# Fitting a helical minibinder to TsaB

The binder covers a largely helical surface of TsaB, a tRNA threonylcarbamoyladenosine biosynthesis protein from Pseudomonadota. A phenylalanine, several leucines and a stretch rich in alanine and glycine form a nonpolar patch, bordered by a tyrosine, serines and arginines. All structures and binding outcomes here are computed predictions, and none comes from an experiment.

Target sequence: MKGILAIETATEACSVALWREPELQQQHEITPRQHSQRLFGMLRELLADGRLQAHGVEAIAYGSGPGSFTGLRIAASAVQGLAYASGLPAIPVSTLACQAQTAIRTELVREGDIILSTIDARINEIYCACYRVENGLPVALGPAQACAPSQLSLPESITGVTAVGSGCEFLDESTQFVREAIDEAHSQLVPEARDLIPLALSAAKRGELQSARQVQPVYVRDEINWKKIAEQGKQE

Starting binder, 72 residues: SSLLEIVFAYVYSQLDLGGSEEDIIKEVKKEGYTKEQAEKIIKVFKEADKLKDPKEQFEKIKKFKEEMLKNQ

Computed backbone of the complex, before any changes:
């Protein structure tokens, strides 16, 4: 696979990347409440003649969440529309994993380091997941969680953790054990669409492709496992 | 050049998000389409949405897309 269009709108950024090995182009903006308008403007700027396959695109990667409800609807709707119009497959990528990849690319962490990727889940909760950097990629150390900061747990006795993302604003409310494990926090880091691409390539090698009909907004599918921990047992 | 795939994705996305057809038509017209063409694109997606079989939905949209490309 040598061409990917990537879309990430689950956080405050509207982000689109066009990768055609070895070339990469990205449009990335912090655009609260304007994601839909900016997304299609970015698509037009990157794909001037409008045909995805003419640009060498073979798949459409997207941040599948967790994140902003409205942002996830916008990404899912756009990706589904593009998949319907082009006939190309889609590739879902965790937004928390994408954010961890952004931390790796921007050199906030090194090989073997531990990343706590976080997103503000609103209503005194955070979305989070732990990753280890292995061969330049974020490898999950456990499932993603949605919890109050005081209920956040690390998968084992870990120190030297670099925390990233908007959930960092709430880490002072976590247990002393969690706070002592964290060496650095980067609350302003947001996932960038370009960082979906390495993860999407790995997912494609595993056959994790979706047709247009399989692209779903988070709010309509029970297969999404980033629901609040307290609510998963009640509604699944 | 043709921006047709992006315009189709825009129309689909705005309808799914509950956007007004009037605003959708305005934006599609900015891309060089007539009001009539914009209305037909909206109609195709609304008709496809009523179909229960995703394969039928895709074929309907694909056929209309091919028809529009011939007329450019």
């Amino acid at each position: 696979m040598k061409g990917i269009l990537a879309i990430e709108t689950a956080t405050e950024a509207c982000s689109v990347a066009l990768w055609r090995e070895p070339e990469l182009q990205q449009q990335h903006e912090i655009t609260p409440r304007q994601h839909s308008q900016r997304l299609f403007g970015m698509l037009r700027e990157l794909l001037a003649d409008g045909r995805l396959q003419a640009h060498g695109v073979e798949a459409i990667a997207y941040g599948s969440g967790p994140g902003s409800f409205t942002g996830l609807r916008i990404a899912a709707s756009a990706v589904q529309g593009l998949a319907y119009a082009s006939g190309l497959p889609a590739i879902p990528v965790s937004t928390l994993a994408c954010q961890a990849q952004t931390a790796i690319r921007t050199e906030l962490v090194r090989e073997g380091d531990i990343i706590l990727s976080t997103i503000d889940a609103r209503i005194n909760e955070i979305y989070c997941a732990c990753y280890r950097v292995e061969n330049g990629l974020p490898v999950a150390l456990g499932p993603a969680q949605a919890c109050a900061p005081s209920q956040l747990s690390l998968p084992e006795s870990i120190t030297g953790v670099t925390a990233v993302g908007s959930g960092c604003e709430f880490l002072d409310e976590s247990t002393q054990f969690v706070r002592e494990a964290i060496d650095e926090a980067h609350s302003q880091l947001v996932p960038e669409a370009r960082d979906l691409i390495p993860l999407a390539l790995s997912a494609a090698k595993r056959g994790e492709l979706q047709s247009a009909r399989q692209v779903q907004p988070v709010y309509v599918r029970d297969e999404i496992n980033w629901k609040k921990i307290a609510e998963q047992g009640k509604q699944e | 050049s043709s921006l047709l795939e992006i315009v189709f994705a825009y129309v689909y996305s705005q309808l799914d998000l509950g956007g007004s057809e009037e605003d959708i038509i305005k934006e599609v017209k900015k891309e060089g389409y007539t009001k009539e063409q914009a209305e037909k694109i909206i109609k195709v997606f609304k008709e496809a949405d009523k179909l229960k079989d995703p394969k039928e939905q895709f074929e309907k949209i694909k056929k209309f897309k091919e028809e529009m490309l011939k007329n450019q």

The binder's first helix lies across target Phe40 and the target helix that includes Arg73 through Ser86. Its fourth helix meets target Tyr84 and Arg213.

## D53S

D53S leaves predicted binding essentially unchanged. Neither aspartate nor serine at this binder loop position makes a lasting contact with TsaB, and the starting design is kept.

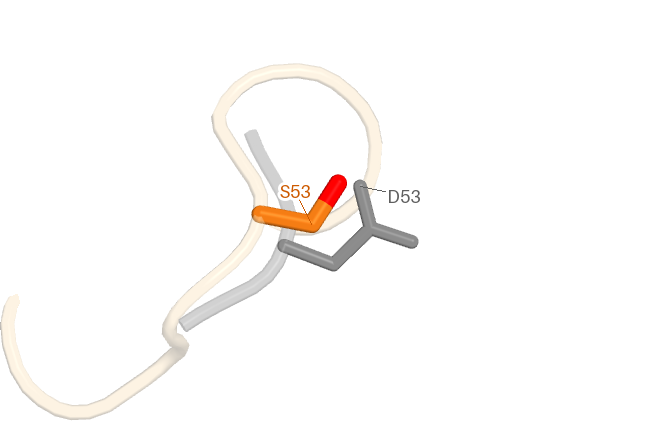
D53S, with the old side chain gray and the new one orange; target residues, blue in other close-ups, are too distant to appear. In every panel, a dashed line is a polar contact in that particular model; some don't hold up in repeat predictions, and the text doesn't count them.

## E31A

The E31A candidate is predicted to bind about as well as the starting design. Alanine removes the salt bridge from the binder's second helix to target Arg44, which suggests that this ion pair contributes little overall. Glu31 stays.

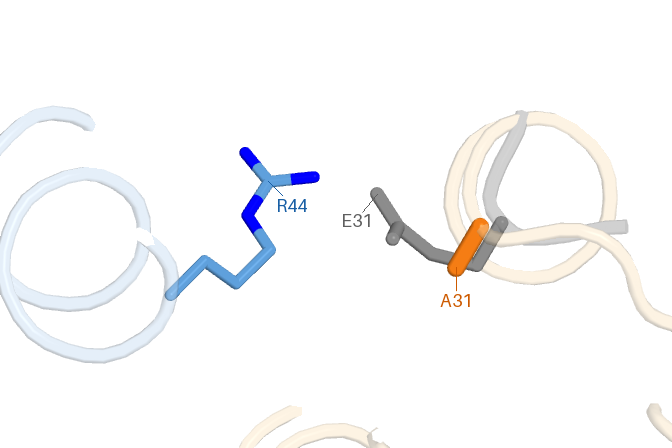
E31A beside target Arg44.

## S13D and D16N

Together, S13D and D16N are predicted to impair binding. On the binder's first helix, Ser13 rests against target Phe40 and Ser77, while Asp16 hydrogen-bonds to Ser77 and, through its backbone, to Arg73. The candidate cannot be placed reliably, so its contacts are unknown. Burying a carboxylate beside Phe40 could be costly, but D16N may also contribute, and both are dropped.

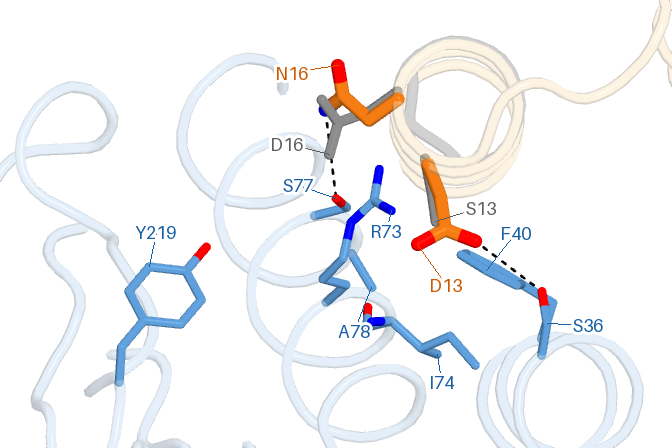
S13D and D16N near target Phe40, Arg73 and Ser77.

## S13D and P54T

Pairing S13D with P54T is predicted to impair binding severely. Pro54, at the start of the binder's fourth helix, originally leans on target Arg213. Again there is no dependable bound arrangement, and neither substitution is kept. Suspicion falls on Asp13, shared with the previous candidate, although it is never tested alone.

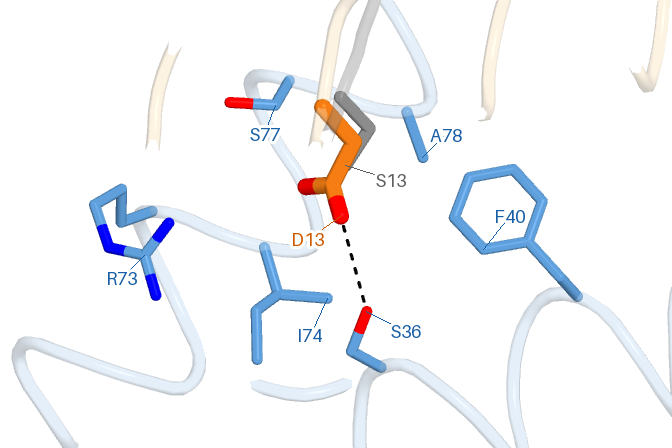
S13D among target Ser36, Phe40, Ile74 and Ser77.

## F58Y and K65E

F58Y with K65E makes no appreciable difference to predicted binding. On the binder's fourth helix, the ring at position 58 moves from target Gly87 to Tyr84. Glu65 gives up lysine's hydrogen bond to the target Ala85 backbone, but touches that residue and forms a salt bridge with target Arg51. The exchanges may balance out, and neither is adopted.

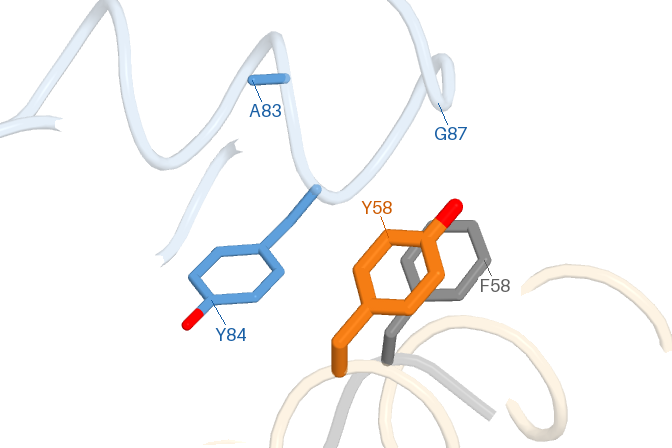
F58Y next to target Ala83, Tyr84 and Gly87.

## E5R and Q57N

Predicted binding is impaired by E5R with Q57N. Binder Glu5 lies against target Arg51, Ala85 and Ser86 and hydrogen-bonds to the Leu52 backbone, while binder Gln57 hydrogen-bonds to target Tyr84. The new contacts cannot be assigned with confidence. Arginine may be repelled by Arg51, and the shorter asparagine may not reach Tyr84. The starting design stands.

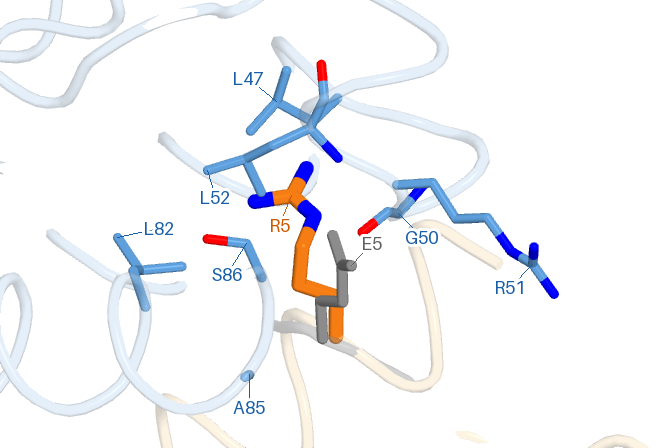
E5R, laid onto the earlier design's pose, near target Arg51, Leu52 and Ser86.

## L3G

L3G is predicted to improve binding and gives the best design so far. In the loop before the binder's first helix, Leu3 sits against target Arg44, Ala48 and Asp49, whereas glycine only grazes Ala48, Asp49 and Gly50. Farther along, binder Leu17 gains contact with target Ser77. Removing a bulky hydrophobe from this partly charged edge may let the helix settle better.

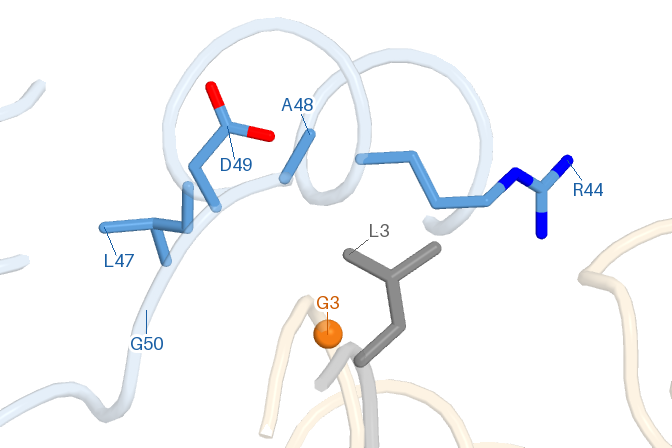
L3G beside target Arg44, Ala48, Asp49 and Gly50.

## G19A

Adding G19A has a negligible effect on predicted binding. This binder loop position has no persistent target contact with either residue, although binder Leu17 loses touch with target Ser77. Only L3G goes forward.

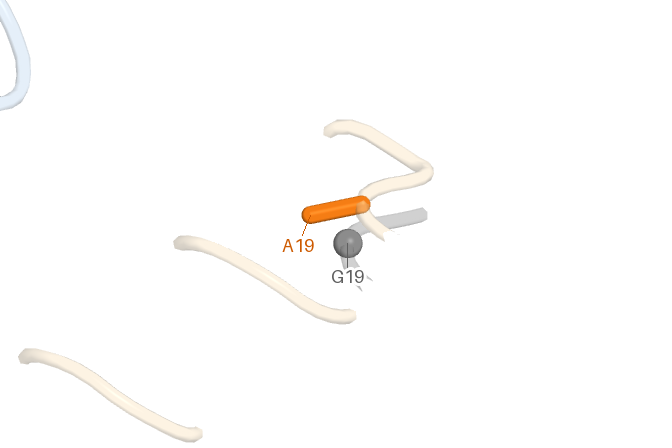
G19A, with no target residue near enough to draw.

## P54E

P54E is predicted to improve binding greatly, and it joins L3G. Where proline simply rests against target Arg213, glutamate keeps that contact and adds hydrogen bonds to target Ser211 and the backbone of Ala212 and Arg213. A carboxylate suits the hydroxyl and backbone amides at the start of a helix, which probably explains the gain. The binder's Lys52 backbone also now bonds to Arg213, and its Leu17 reaches target Ile74.

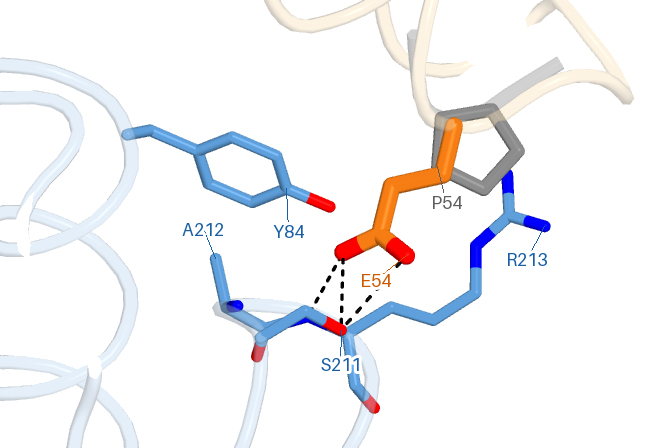
P54E with target Ser211, Ala212 and Arg213.

## A9Y and L17I

A9Y and L17I together are predicted to impair binding sharply. Binder Ala9 nestles against target Phe40, Gly81 and Leu82. Tyrosine also reaches Leu43 and Ala78 and hydrogen-bonds to the Phe40 backbone, but binder Ser13 loses Phe40 and binder Lys52 loses Arg213. Ile17 keeps target Arg73 while giving up Ile74 and Ser77. The large ring may wedge the helix outward despite its added contacts, though the effects cannot be separated. Both are discarded.

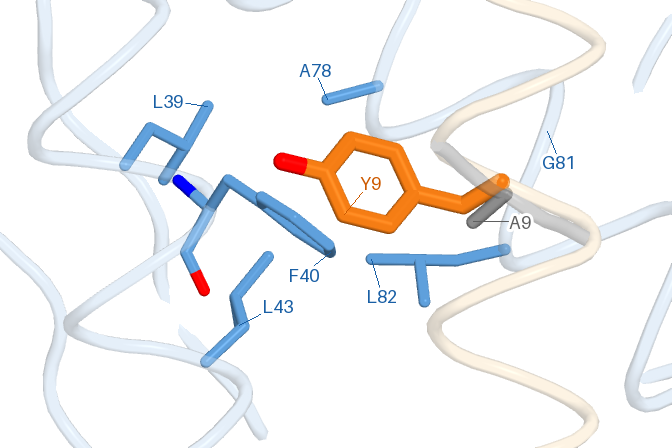
A9Y among target Phe40, Leu43, Gly81 and Leu82.

## I6E and L51I

The candidate carrying I6E and L51I has much poorer predicted binding and is set aside. Binder Ile6 fits against target Leu43 and Leu47, while glutamate merely brushes Phe40, Leu43 and Arg44. Binder loop residue 51 skims target Arg213 either way, so placing a charge on the leucine patch is the likelier cause.

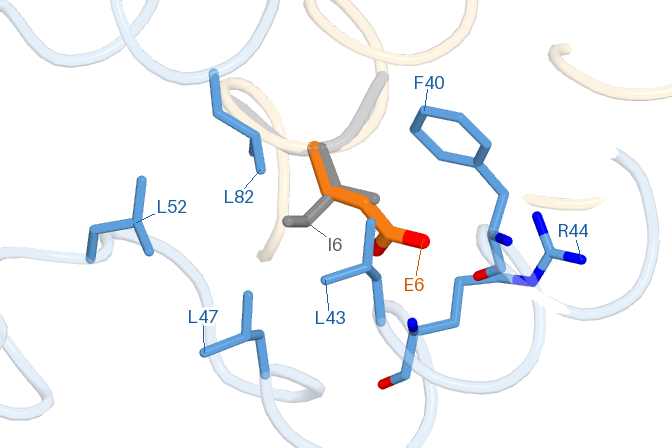
I6E facing target Phe40, Leu43, Arg44 and Leu47.

## E5K and Q57R

Combining E5K with Q57R is predicted to impair binding heavily. In the best design so far, Glu5 holds the target Leu52 backbone, and Gln57 hydrogen-bonds to target Tyr84 and Arg213. The candidate's placement is too uncertain to interpret. Each substitution introduces positive charge near a target arginine, making repulsion plausible, and neither is retained.

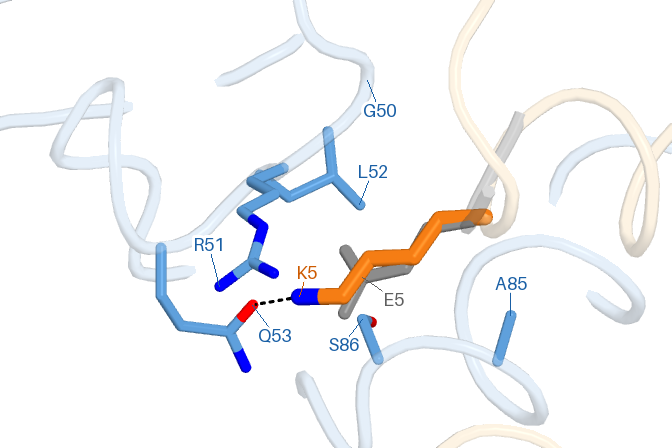
E5K near target Arg51, Leu52, Ala85 and Ser86.

## A9V

On its own, A9V is predicted to impair binding drastically. Alanine's fit against target Phe40, Gly81 and Leu82 gives way to a complex that cannot be modelled reliably. As with tyrosine, the likely problem is space: even a modest branched side chain seems too large where the helices approach so closely. Ala9 stays.

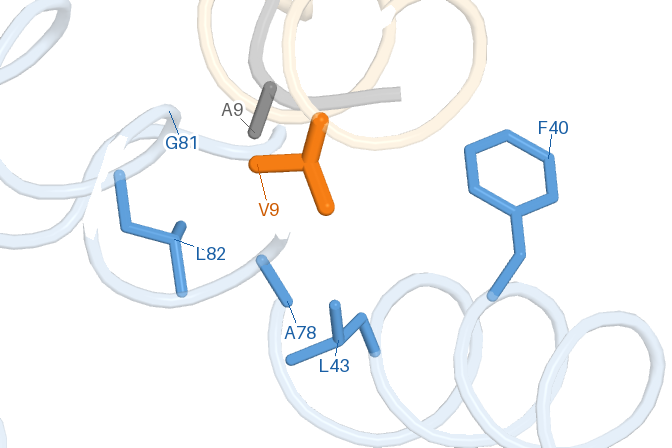
A9V with target Phe40, Ala78, Gly81 and Leu82.

## L4I and Y10F

L4I plus Y10F is predicted to improve binding, and both are carried forward. On the binder's first helix, Ile4 lightly touches target Gly50, where leucine has no steady partner. Phe10 keeps tyrosine's contact with target Phe40, and binder Ser13 gains a hydrogen bond to target Ser77. A ring without a hydroxyl may suit this nonpolar neighbour better, but neither substitution can be credited individually.

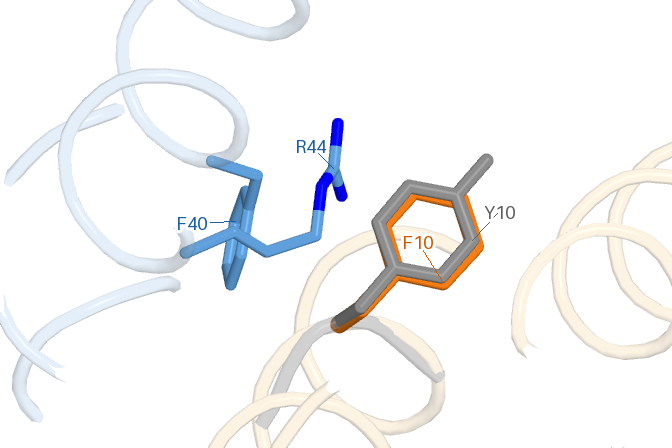
Y10F beside target Phe40 and Arg44.

## E5K and F45Q

With E5K and F45Q, predicted binding is badly impaired, so neither is kept. The binder shifts, and Lys5 abandons glutamate's site by target Arg51 and Leu52 for glancing contact with Gln80 and Val215. Binder Ala9 loses target Phe40 and Gly81. On the binder's third helix, Gln45 lacks phenylalanine's faint contact with target Tyr84. Every candidate with a positive residue at position 5 fares poorly, though each carries a second substitution.

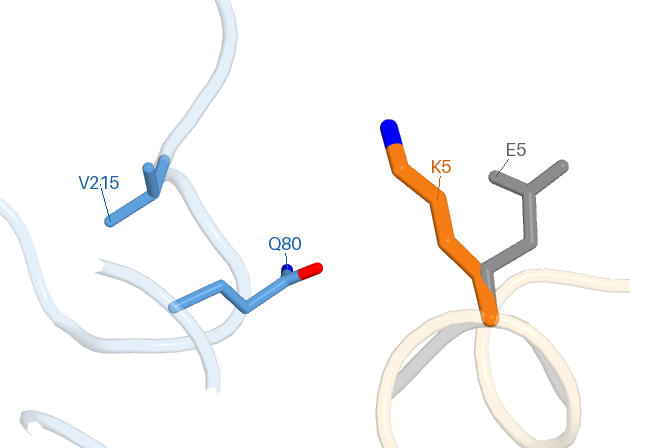
E5K near target Gln80 and Val215, with the old binder laid onto the new pose.

## Q14E and F58L

Q14E and F58L are jointly predicted to improve binding, giving the best design so far. Binder Glu14 preserves glutamine's hydrogen bond to target Ser36, while Leu58 lies against target Tyr84 in place of phenylalanine's contact with Gly87. A charged acceptor or a better-fitting hydrophobe could help. However, other interactions disappear, including the bond from binder Ser13 to target Ser77, so the contacts do not fully explain the gain.

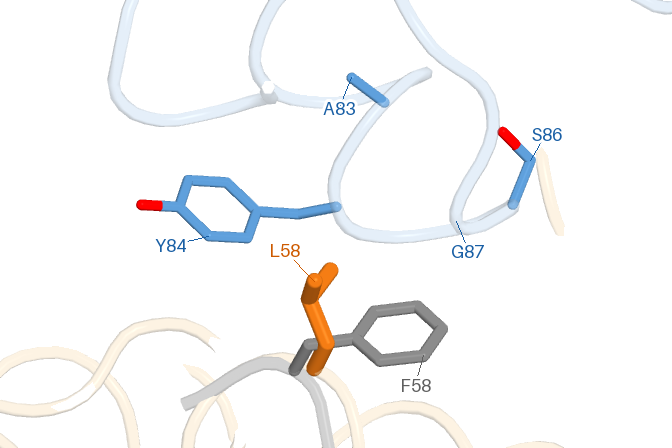
F58L alongside target Tyr84 and Gly87.

## L17Y and K52W

L17Y with K52W is predicted to impair binding, and the pair is dropped. Binder Tyr17 keeps target Arg73 but trades Ser77 for Ile74, while Trp52 retains lysine's backbone bond to target Arg213 and adds nothing. Binder Glu14 loses its hydrogen bond to target Ser36, perhaps because the extra bulk disturbs that end of the helix.

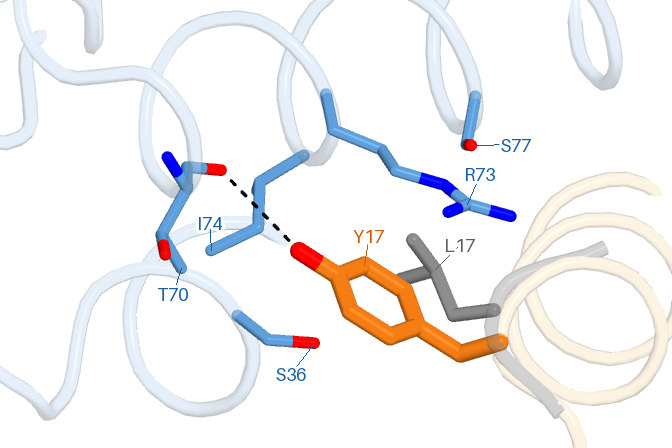
L17Y near target Ser36, Arg73, Ile74 and Ser77.

## L3G, L4I, Y10F, Q14E, P54E and F58L together

The best design overall carries these six substitutions. It is predicted to bind far better than the starting design, with a confidently modelled interface.

Final sequence: SSGIEIVFAFVYSELDLGGSEEDIIKEVKKEGYTKEQAEKIIKVFKEADKLKDEKEQLEKIKKFKEEMLKNQ

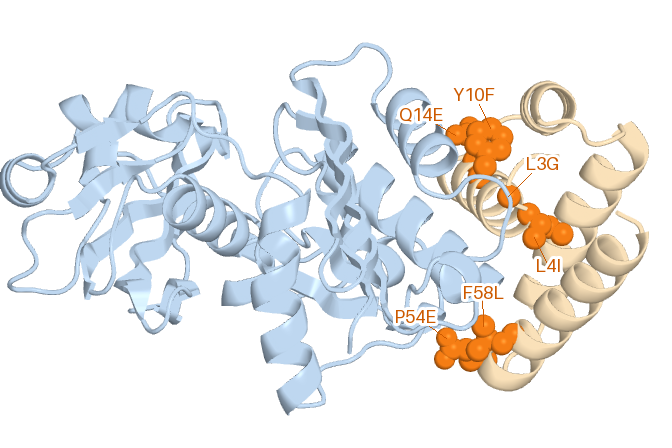
The whole final complex, with TsaB pale blue, the binder pale orange and side chains that differ from the start as orange spheres.

## What TsaB wants from a binder

The predictions favor a closely seated first helix, with hydrophobic Ile6 on target Leu43 and Leu47, a very small Ala9 over Gly81 and Leu82, and aromatic Phe10 and small, neutral Ser13 beside Phe40. Binder Tyr12 spans target Gln80 and Tyr84, and aliphatic Leu58 and Ile61 also cover that tyrosine.

Around this core, they favor hydrogen-bond acceptors. The clearest case is binder Glu54 at target Ser211 through Arg213. The best design also directs Glu5 to the target Leu52 backbone, Glu14 to Ser36, Asp16 to Ser77, and Gln57 to Tyr84 and Arg213. At binder position 3, glycine is preferred to leucine.

The predictions argue most directly against enlarging binder Ala9. On the less certain evidence of paired substitutions, they also disfavor acidic side chains at binder positions 6 and 13, positive charge at 5 and 57, and bulky aromatics at 17 and 52.